Mutations in a minibinder designed against a YbaB/EbfC family protein

The target was a YbaB/EbfC DNA-binding family protein from Pseudonocardiaceae.

Target sequence: MAEPTFGFDGARTEQELERWAAGVTAKAERYQEMQRQVTGVTGTAVSRDGVVTVVVDSGGAVTDIRFTDGIRNHTGDALSRLVSETMRTAQSRITDQVAEIMRTTVGDDPATVEAVVSNYRQRFPEPEPDQRDPRRRSREDLNDDDDFGDNPFRR

Starting binder sequence: DERFRFLENDFEDLFRRFERLARRFIRAARDDGDYELAEDLKEMYRDVVELYDERDNADSALEMFHFLIKLLQMLQKFVKLIKKFLRRRR

Backbone model:
Amino acid sequence: MAEPTFGFDGARTEQELERWAAGVTAKAERYQEMQRQVTGVTGTAVSRDGVVTVVVDSGGAVTDIRFTDGIRNHTGDALSRLVSETMRTAQSRITDQVAEIMRTTVGDDPATVEAVVSNYRQRFPEPEPDQRDPRRRSREDLNDDDDFGDNPFRR
Amino acid sequence: DERFRFLENDFEDLFRRFERLARRFIRAARDDGDYELAEDLKEMYRDVVELYDERDNADSALEMFHFLIKLLQMLQKFVKLIKKFLRRRR
């Protein structure tokens, strides 16, 4: 007999069922605690010049954007790129918090931790390594800023 | 994704153990004449099977993990029912 038939007779079978049930309960409680903590996660980032702050919730949605008076030192294009970069950085910071929560709540299941963390990294990738000022890239302008040529009602 | 497959296998293992246990407890409850418990177990079995079928639509490790959490919540309810049954049988 390669494995015992899982039957419903005898005290040994009831002990095995109770152990399995206790294991299920313990695992469910840890995962519920993990899920509760993840729901409370936020990501926050401040731009390198300190001018822009962005806050996102655990789903990556922006919940707050704040500026200092230092914005007057930026063109509209430079500020737009700075906000976008700061937002992506805030979103990427969700992943580290989720990973820490998962290590502390379900860390005995490293495959589960890696599966969830990998998904967050795919959705919220780390920003590109900082090699250059983003404003320097915008001077070359990879997007055409084509002016209007077709709207006669523009002022 | 190897992580998705691992979660899927974990779900599958929990589901198959539940499936065997649920069938045995349904039979045992009916044999004991506890038809109300037997019907409660059958309804739970159907709900878990529906969840199992729905998990085929998961496209990511996070979605599969969400299904695993739901399964564990359902299994907690099942555990409460089997504890009730076990107390009666001594």
């Amino acid at each position: 007999m390669a494995e015992p038939t899982f039957g419903f007779d005898g005290a040994r079978t009831e002990q095995e069922l109770e152990r399995w049930a206790a294991g299920v309960t313990a695992k469910a409680e840890r995962y519920q605690e993990m899920q509760r903590q993840v729901t409370g996660v936020t990501g926050t980032a401040v731009s390198r010049d300190g001018v822009v702050t962005v806050v996102v919730d655990s789903g990556g949605a922006v919940t707050d954007i704040r500026f200092t008076d230092g914005i007057r030192n930026h063109t509209g294009d430079a500020l737009s790129r700075l906000v976008s970069e700061t937002m992506r950085t805030a979103q990427s910071r969700i992943t580290d918090q989720v990973a820490e929560i998962m290590r502390t709540t379900v860390g005995d299941d490293p495959a589960t931790v890696e599966a969830v963390v990998s998904n967050y990294r795919q959705r919220f990738p780390e920003p590109e390594p900082d090699q250059r000022d983003p404003r320097r890239r915008s001077r070359e302008d990879l997007n055409d800023d084509d002016d209007f040529g077709d709207n006669p009602f523009r002022r | 994704d190897e992580r998705f497959r691992f979660l899927e296998n974990d779900f599958e293992d929990l589901f198959r153990r539940f499936e065997r246990l649920a069938r045995r407890f349904i039979r045992a409850a009916r044999d004991d004449g506890d038809y109300e418990l037997a019907e409660d177990l059958k309804e739970m079995y159907r709900d878990v099977v529906e969840l199992y079928d729905e998990r085929d639509n998961a496209d990511s490790a996070l979605e599969m993990f969400h299904f695993l959490i739901k399964l564990l919540q359902m299994l907690q309810k099942f555990v409460k029912l089997i504890k009730k049954f076990l107390r009666r049988r001594r």

All structures and outcomes described here were computed by modelling, and none was measured in an experiment.

The F6M mutant was predicted to bind about as well as the starting design, which remained the incumbent. In the binder's first helix, methionine lay against target Ala111 as phenylalanine had, suggesting that this small patch did not need an aromatic ring. Binder Arg3 gained target Ser118, while binder Asp10 lost its salt bridge to target Lys27.

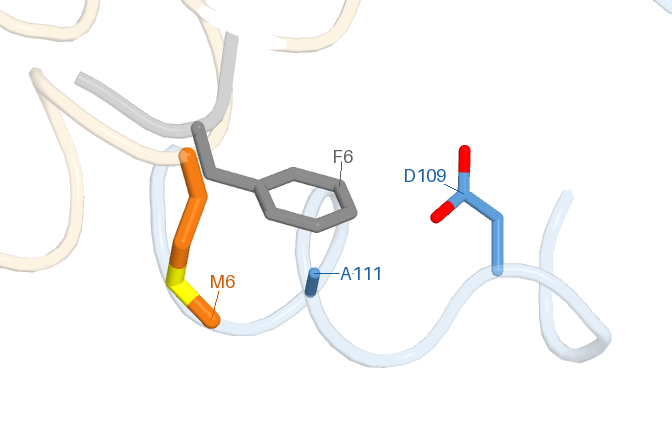
F6M near target Asp109 and Ala111, with the old side chain in gray, the new one in orange and target residues in blue. Only one of the repeated predictions is pictured each time, with dashes for its possible hydrogen bonds; the text counts only contacts that most of the models share.

K83V left predicted binding essentially unchanged and was set aside. Lysine, in the binder's third helix, had only grazed target Glu18, and valine only grazed target Ala21. The position seemed too peripheral for its charge to matter much.

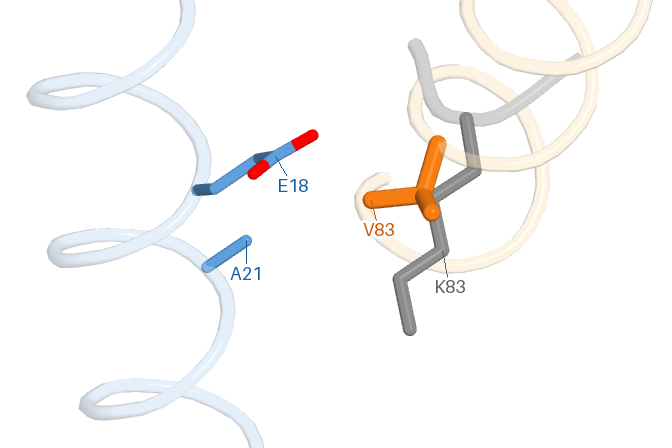
K83V with target Glu18 and Ala21.

A61S was expected neither to help nor to hurt, and the incumbent stayed. Both small side chains rested on target Ala115 from the third helix, and the added hydroxyl found no new partner.

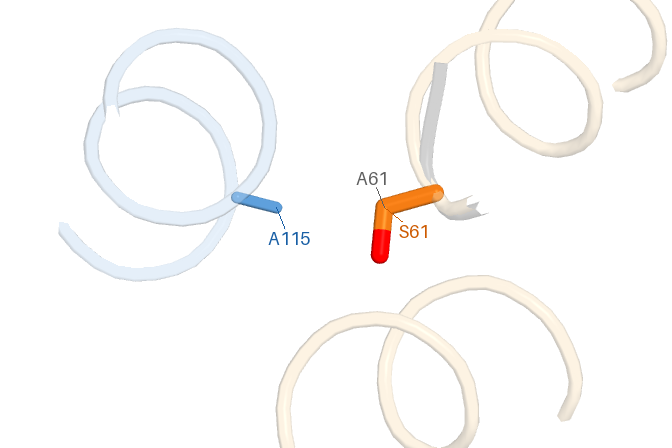
A61S beside target Ala115.

The L86I mutant was no better or poorer a predicted binder, and was dropped. Near the end of the third helix, leucine had brushed target Phe8, whereas isoleucine brushed target Phe6, Glu14 and Leu17. Binder Phe25 lost its contact with target Phe8, at no evident cost.

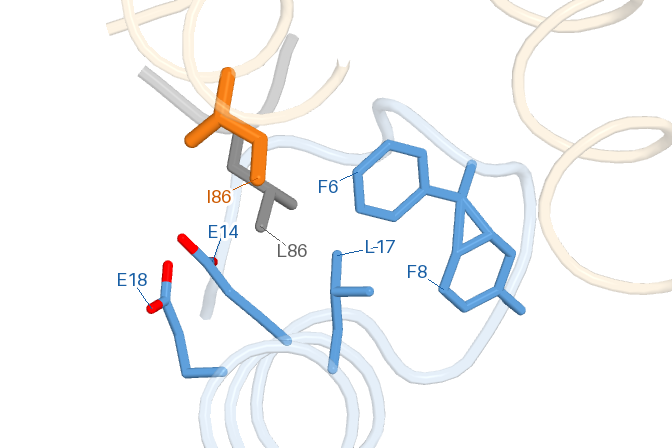
L86I among target Phe6, Phe8, Glu14, Leu17 and Glu18.

R24N made no appreciable difference to predicted binding and was not kept. The first-helix arginine had lain against target Phe6 and hydrogen-bonded to its backbone, which the shorter asparagine scarcely reached. That hydrogen bond was apparently dispensable.

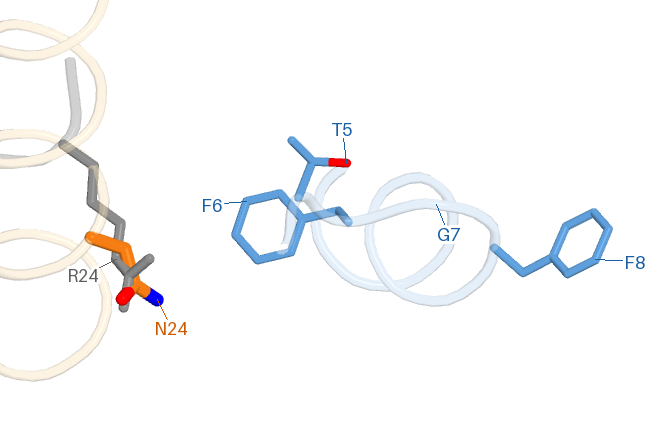
R24N beside target residues Thr5 to Phe8.

R3Q gave a better predicted binder and became the incumbent. At the start of the first helix, arginine had rested against target Glu114. Glutamine kept that contact and added target Ala111. Elsewhere, binder Leu62 reached target Val116, and binder Arg90 formed a salt bridge with target Glu14. The shorter, neutral side chain may have fitted this target helix more closely, although the other new contacts could also have contributed.

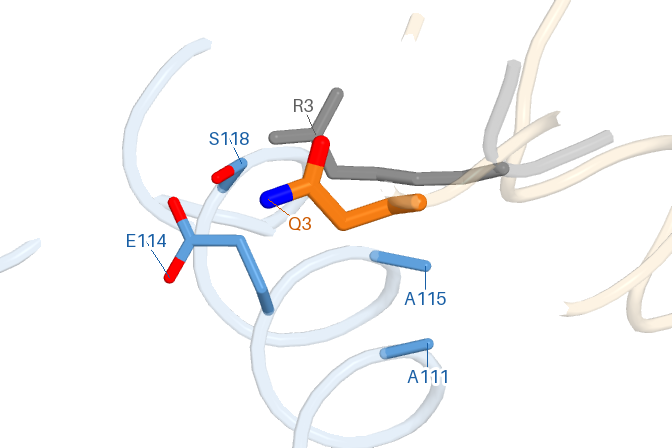
R3Q with target Ala111, Glu114, Ala115 and Ser118.

With L21F, predicted binding stayed level with the incumbent, which was retained. The first-helix leucine had contacted target Phe8, Leu17 and Trp20, and phenylalanine exchanged Phe8 for Glu16. Either hydrophobic side chain seemed able to cover Leu17 and Trp20.

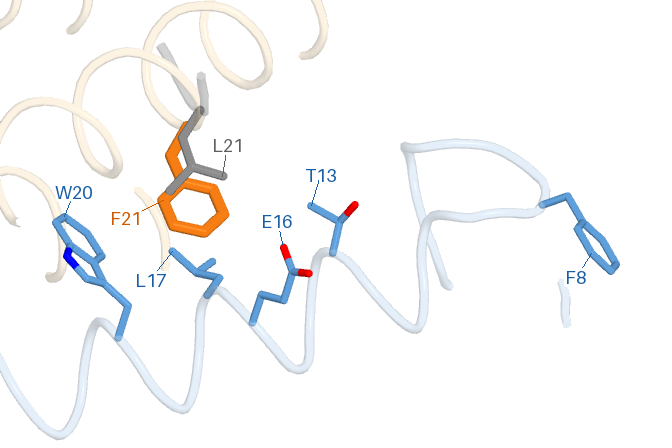
L21F with target Phe8, Thr13, Glu16, Leu17 and Trp20.

A28W was predicted to be neutral and was not adopted. Despite its bulk, tryptophan in the first helix simply kept alanine's contact with target Phe6. Gains and losses elsewhere may have offset each other: binder Arg24 paired with target Glu16 and binder Ile82 met target Leu17, but binder Gln3 lost target Ala111, and binder Phe25 traded target Phe8 for Thr13.

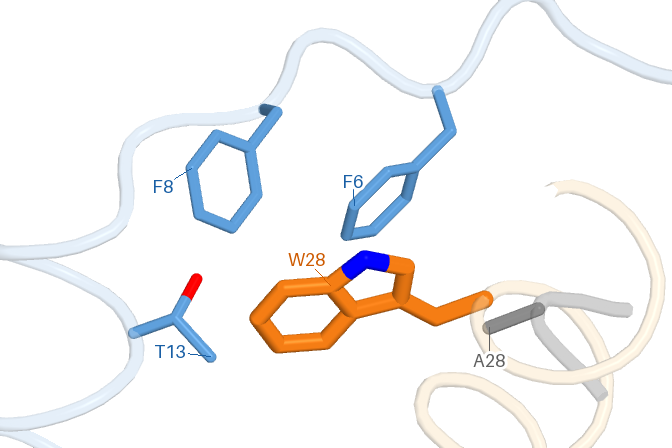
A28W near target Phe6, Phe8 and Thr13.

F65L was expected to help, and it was carried forward alongside R3Q. From the third helix, phenylalanine had touched target Tyr31, Met34, Thr112 and Val116, whereas leucine touched only Tyr31 and Thr112. Binder Leu7 gained target Ala111, and binder Leu75 lost target Trp20. The contacts alone did not explain the improvement, though a smaller hydrophobic residue may have sat more easily between the two target helices.

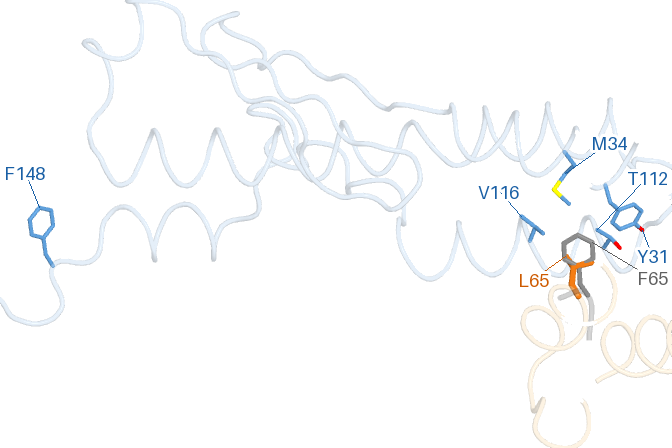
F65L with target Tyr31, Met34, Thr112, Val116 and Phe148.

The L75D mutant was a poorer predicted binder and was discarded. Leucine in the third helix had rested on target Val24. Aspartate kept that contact and also met target Trp20, as did binder Val79. The likely cost was placing a carboxylate against a nonpolar surface, where it would shed water without gaining a compensating charge.

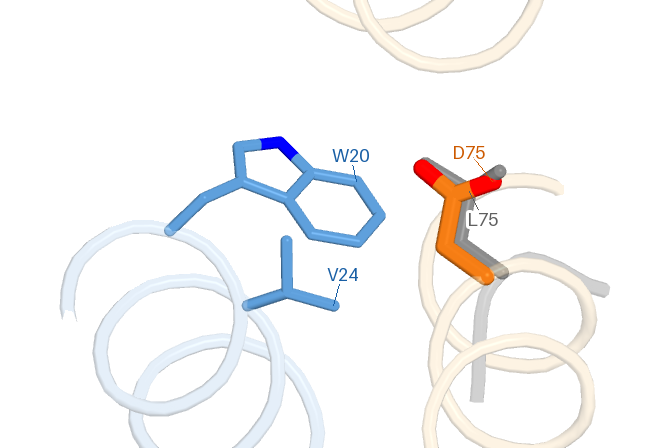
L75D against target Trp20 and Val24.

Together, Q3P, R17E and I69Y had little effect on predicted binding, and none was kept. In the first helix, proline held target Glu114 and added Ala111, while glutamate lay on target Trp20 as arginine had. In the third, tyrosine retained isoleucine's contact with target Tyr31 but exchanged Gln35 for Gln32. The main partners were preserved, which may explain the tolerance, although opposing effects could have cancelled.

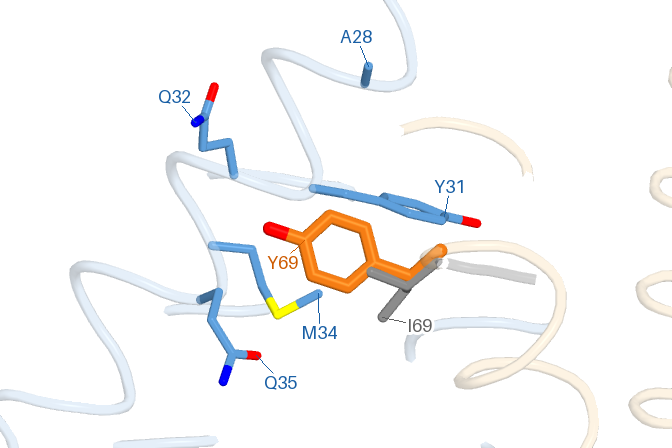
I69Y with target Ala28, Tyr31, Gln32, Met34 and Gln35.

R20G produced an equivalent predicted binder, so the incumbent stood. Neither arginine nor glycine at this first-helix position made lasting contact with the target, consistent with a side chain that contributed little to the interface.

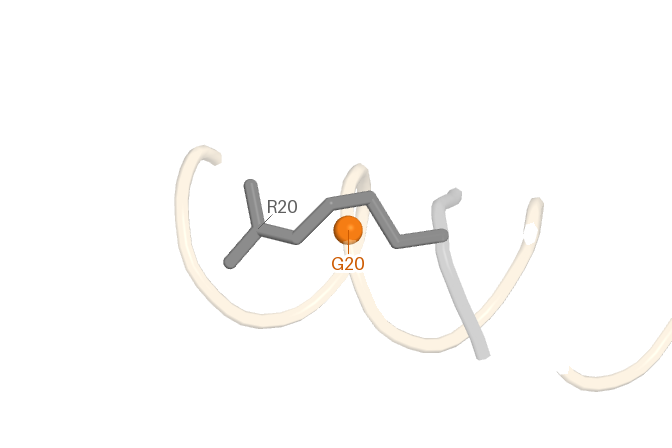
R20G, with no target residue close enough to be drawn.

The mutant combining R17E, R24T and F25Y, all in the first helix, was expected to bind much like the incumbent and was not pursued. Binder Glu17 stayed on target Trp20 but came near the like charge of target Glu16. Threonine gave up arginine's contact with target Phe8, and tyrosine preserved phenylalanine's with target Leu17. New contacts, including binder Phe18 with target Trp20, may have balanced the drawbacks.

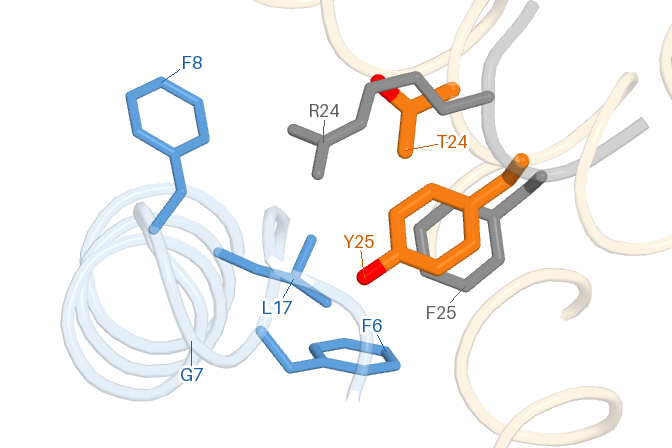
F25Y and R24T near target Phe6, Gly7, Phe8 and Leu17.

Combining R17P, R20G and L21F yielded a better predicted binder, and all three entered the incumbent. Proline replaced arginine against target Trp20, glycine again touched nothing steadily, and phenylalanine added target Glu16 to leucine's contacts with Leu17 and Trp20. Binder Phe18 and Leu75 also reached Trp20, and binder Leu14 gained a backbone hydrogen bond to it, while binder Phe85 lost target Phe6. Proline and glycine usually disfavor helices, so a local adjustment of the first helix may have enclosed the tryptophan more fully. R20G and L21F had each been neutral alone in earlier incumbents, but R17P was never isolated, so no single mutation could be credited.

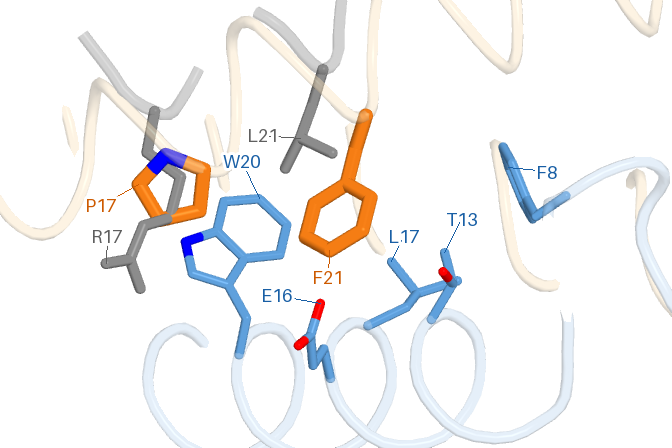
L21F and R17P with target Phe8, Thr13, Glu16, Leu17 and Trp20.

L86I, made in this new incumbent, again left predicted binding where it was and was not retained. Both isomers made only glancing contact with target Leu17, as might be expected at the rim of the interface.

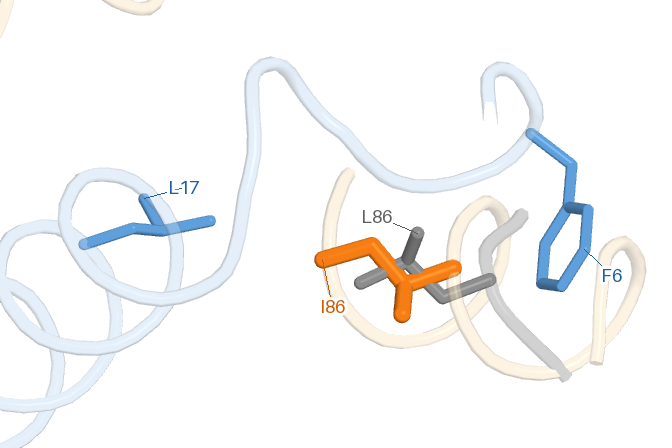
L86I near target Phe6 and Leu17.

The D10L, L14F and L62M mutant was predicted to match the incumbent and did not replace it. Leucine at binder position 10 removed both the salt bridge to target Lys27 and the unfavorable proximity of two aspartates at target Asp109. Binder Phe14 kept the backbone hydrogen bond to target Trp20 and spread over Gly23, Val24 and Lys27. Methionine added target Ala115 to leucine's contacts with Val116 and Asn119. The extra packing brought no net gain, perhaps because the salt bridge and binder Leu7's contact with target Ala111 were lost.

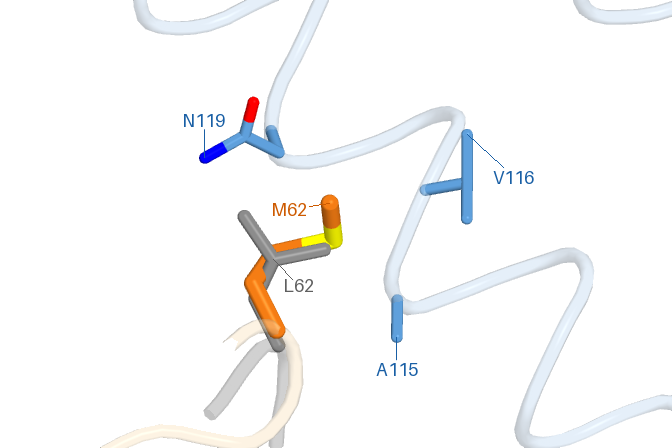
L62M with target Ala115, Val116 and Asn119.

F18L, F21R and Q76G together made a far poorer predicted binder and were rejected. Leucine hardly reached target Trp20, against which binder Phe18 had rested. Arginine kept Trp20 but lost target Glu16 and Leu17. In the third helix, glycine gave up glutamine's contact with target Ala28 and its hydrogen bond to Gln32. The binder shifted on the target, losing the Gln3 contact with target Ala111, the Asp10 salt bridge and the Leu14 hydrogen bond. Thinning the hydrophobic cover while removing a polar anchor probably unsettled the interface, but the individual effects could not be separated.

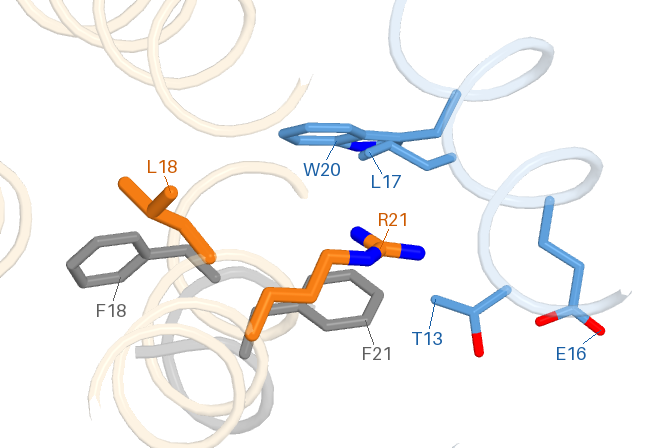
F21R and F18L with target Thr13, Glu16, Leu17 and Trp20.

The best design carried R3Q, R17P, R20G, L21F and F65L. It was a far better predicted binder than the starting design, and its interface was modelled with confidence.

Final binder sequence: DEQFRFLENDFEDLFRPFEGFARRFIRAARDDGDYELAEDLKEMYRDVVELYDERDNADSALEMLHFLIKLLQMLQKFVKLIKKFLRRRR

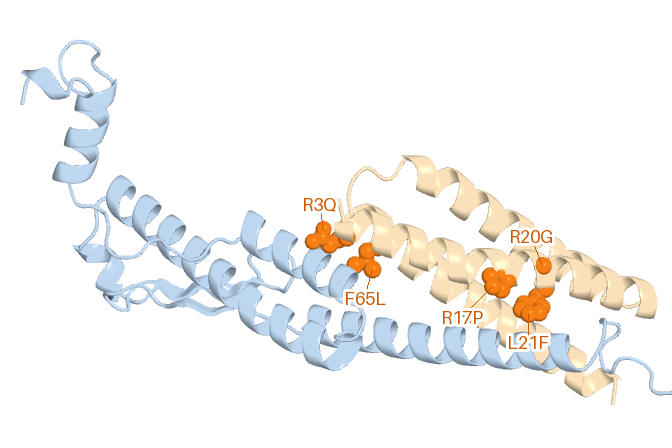
The final complex, with the target in pale blue, the binder in pale orange and side chains that differ from the start as orange spheres.

Overall, the predictions favored hydrophobic cover of the target helix bearing Leu17, Trp20, Val24 and Tyr31. Binder Pro17, Phe18, Phe21, Leu75, Phe78 and Val79 surrounded Trp20, which also hydrogen-bonded to the backbone of binder Leu14. Binder Phe25 and Ile82 covered target Leu17, and binder Ile69 and Leu72 met target Tyr31. Leucine was preferred to phenylalanine at binder position 65, between target Tyr31 and Thr112, and glutamine to arginine at position 3, beside target Ala111 and Glu114. Binder Gln76 and Asp10 supplied polar links to target Gln32 and Lys27, though neither was shown to be essential, and binder positions 6, 20, 24, 28, 61, 83 and 86 tolerated the substitutions tried. The predictions argued against a negative charge at binder position 75, and against giving up the aromatic rings at 18 and 21 together with the glutamine at 76.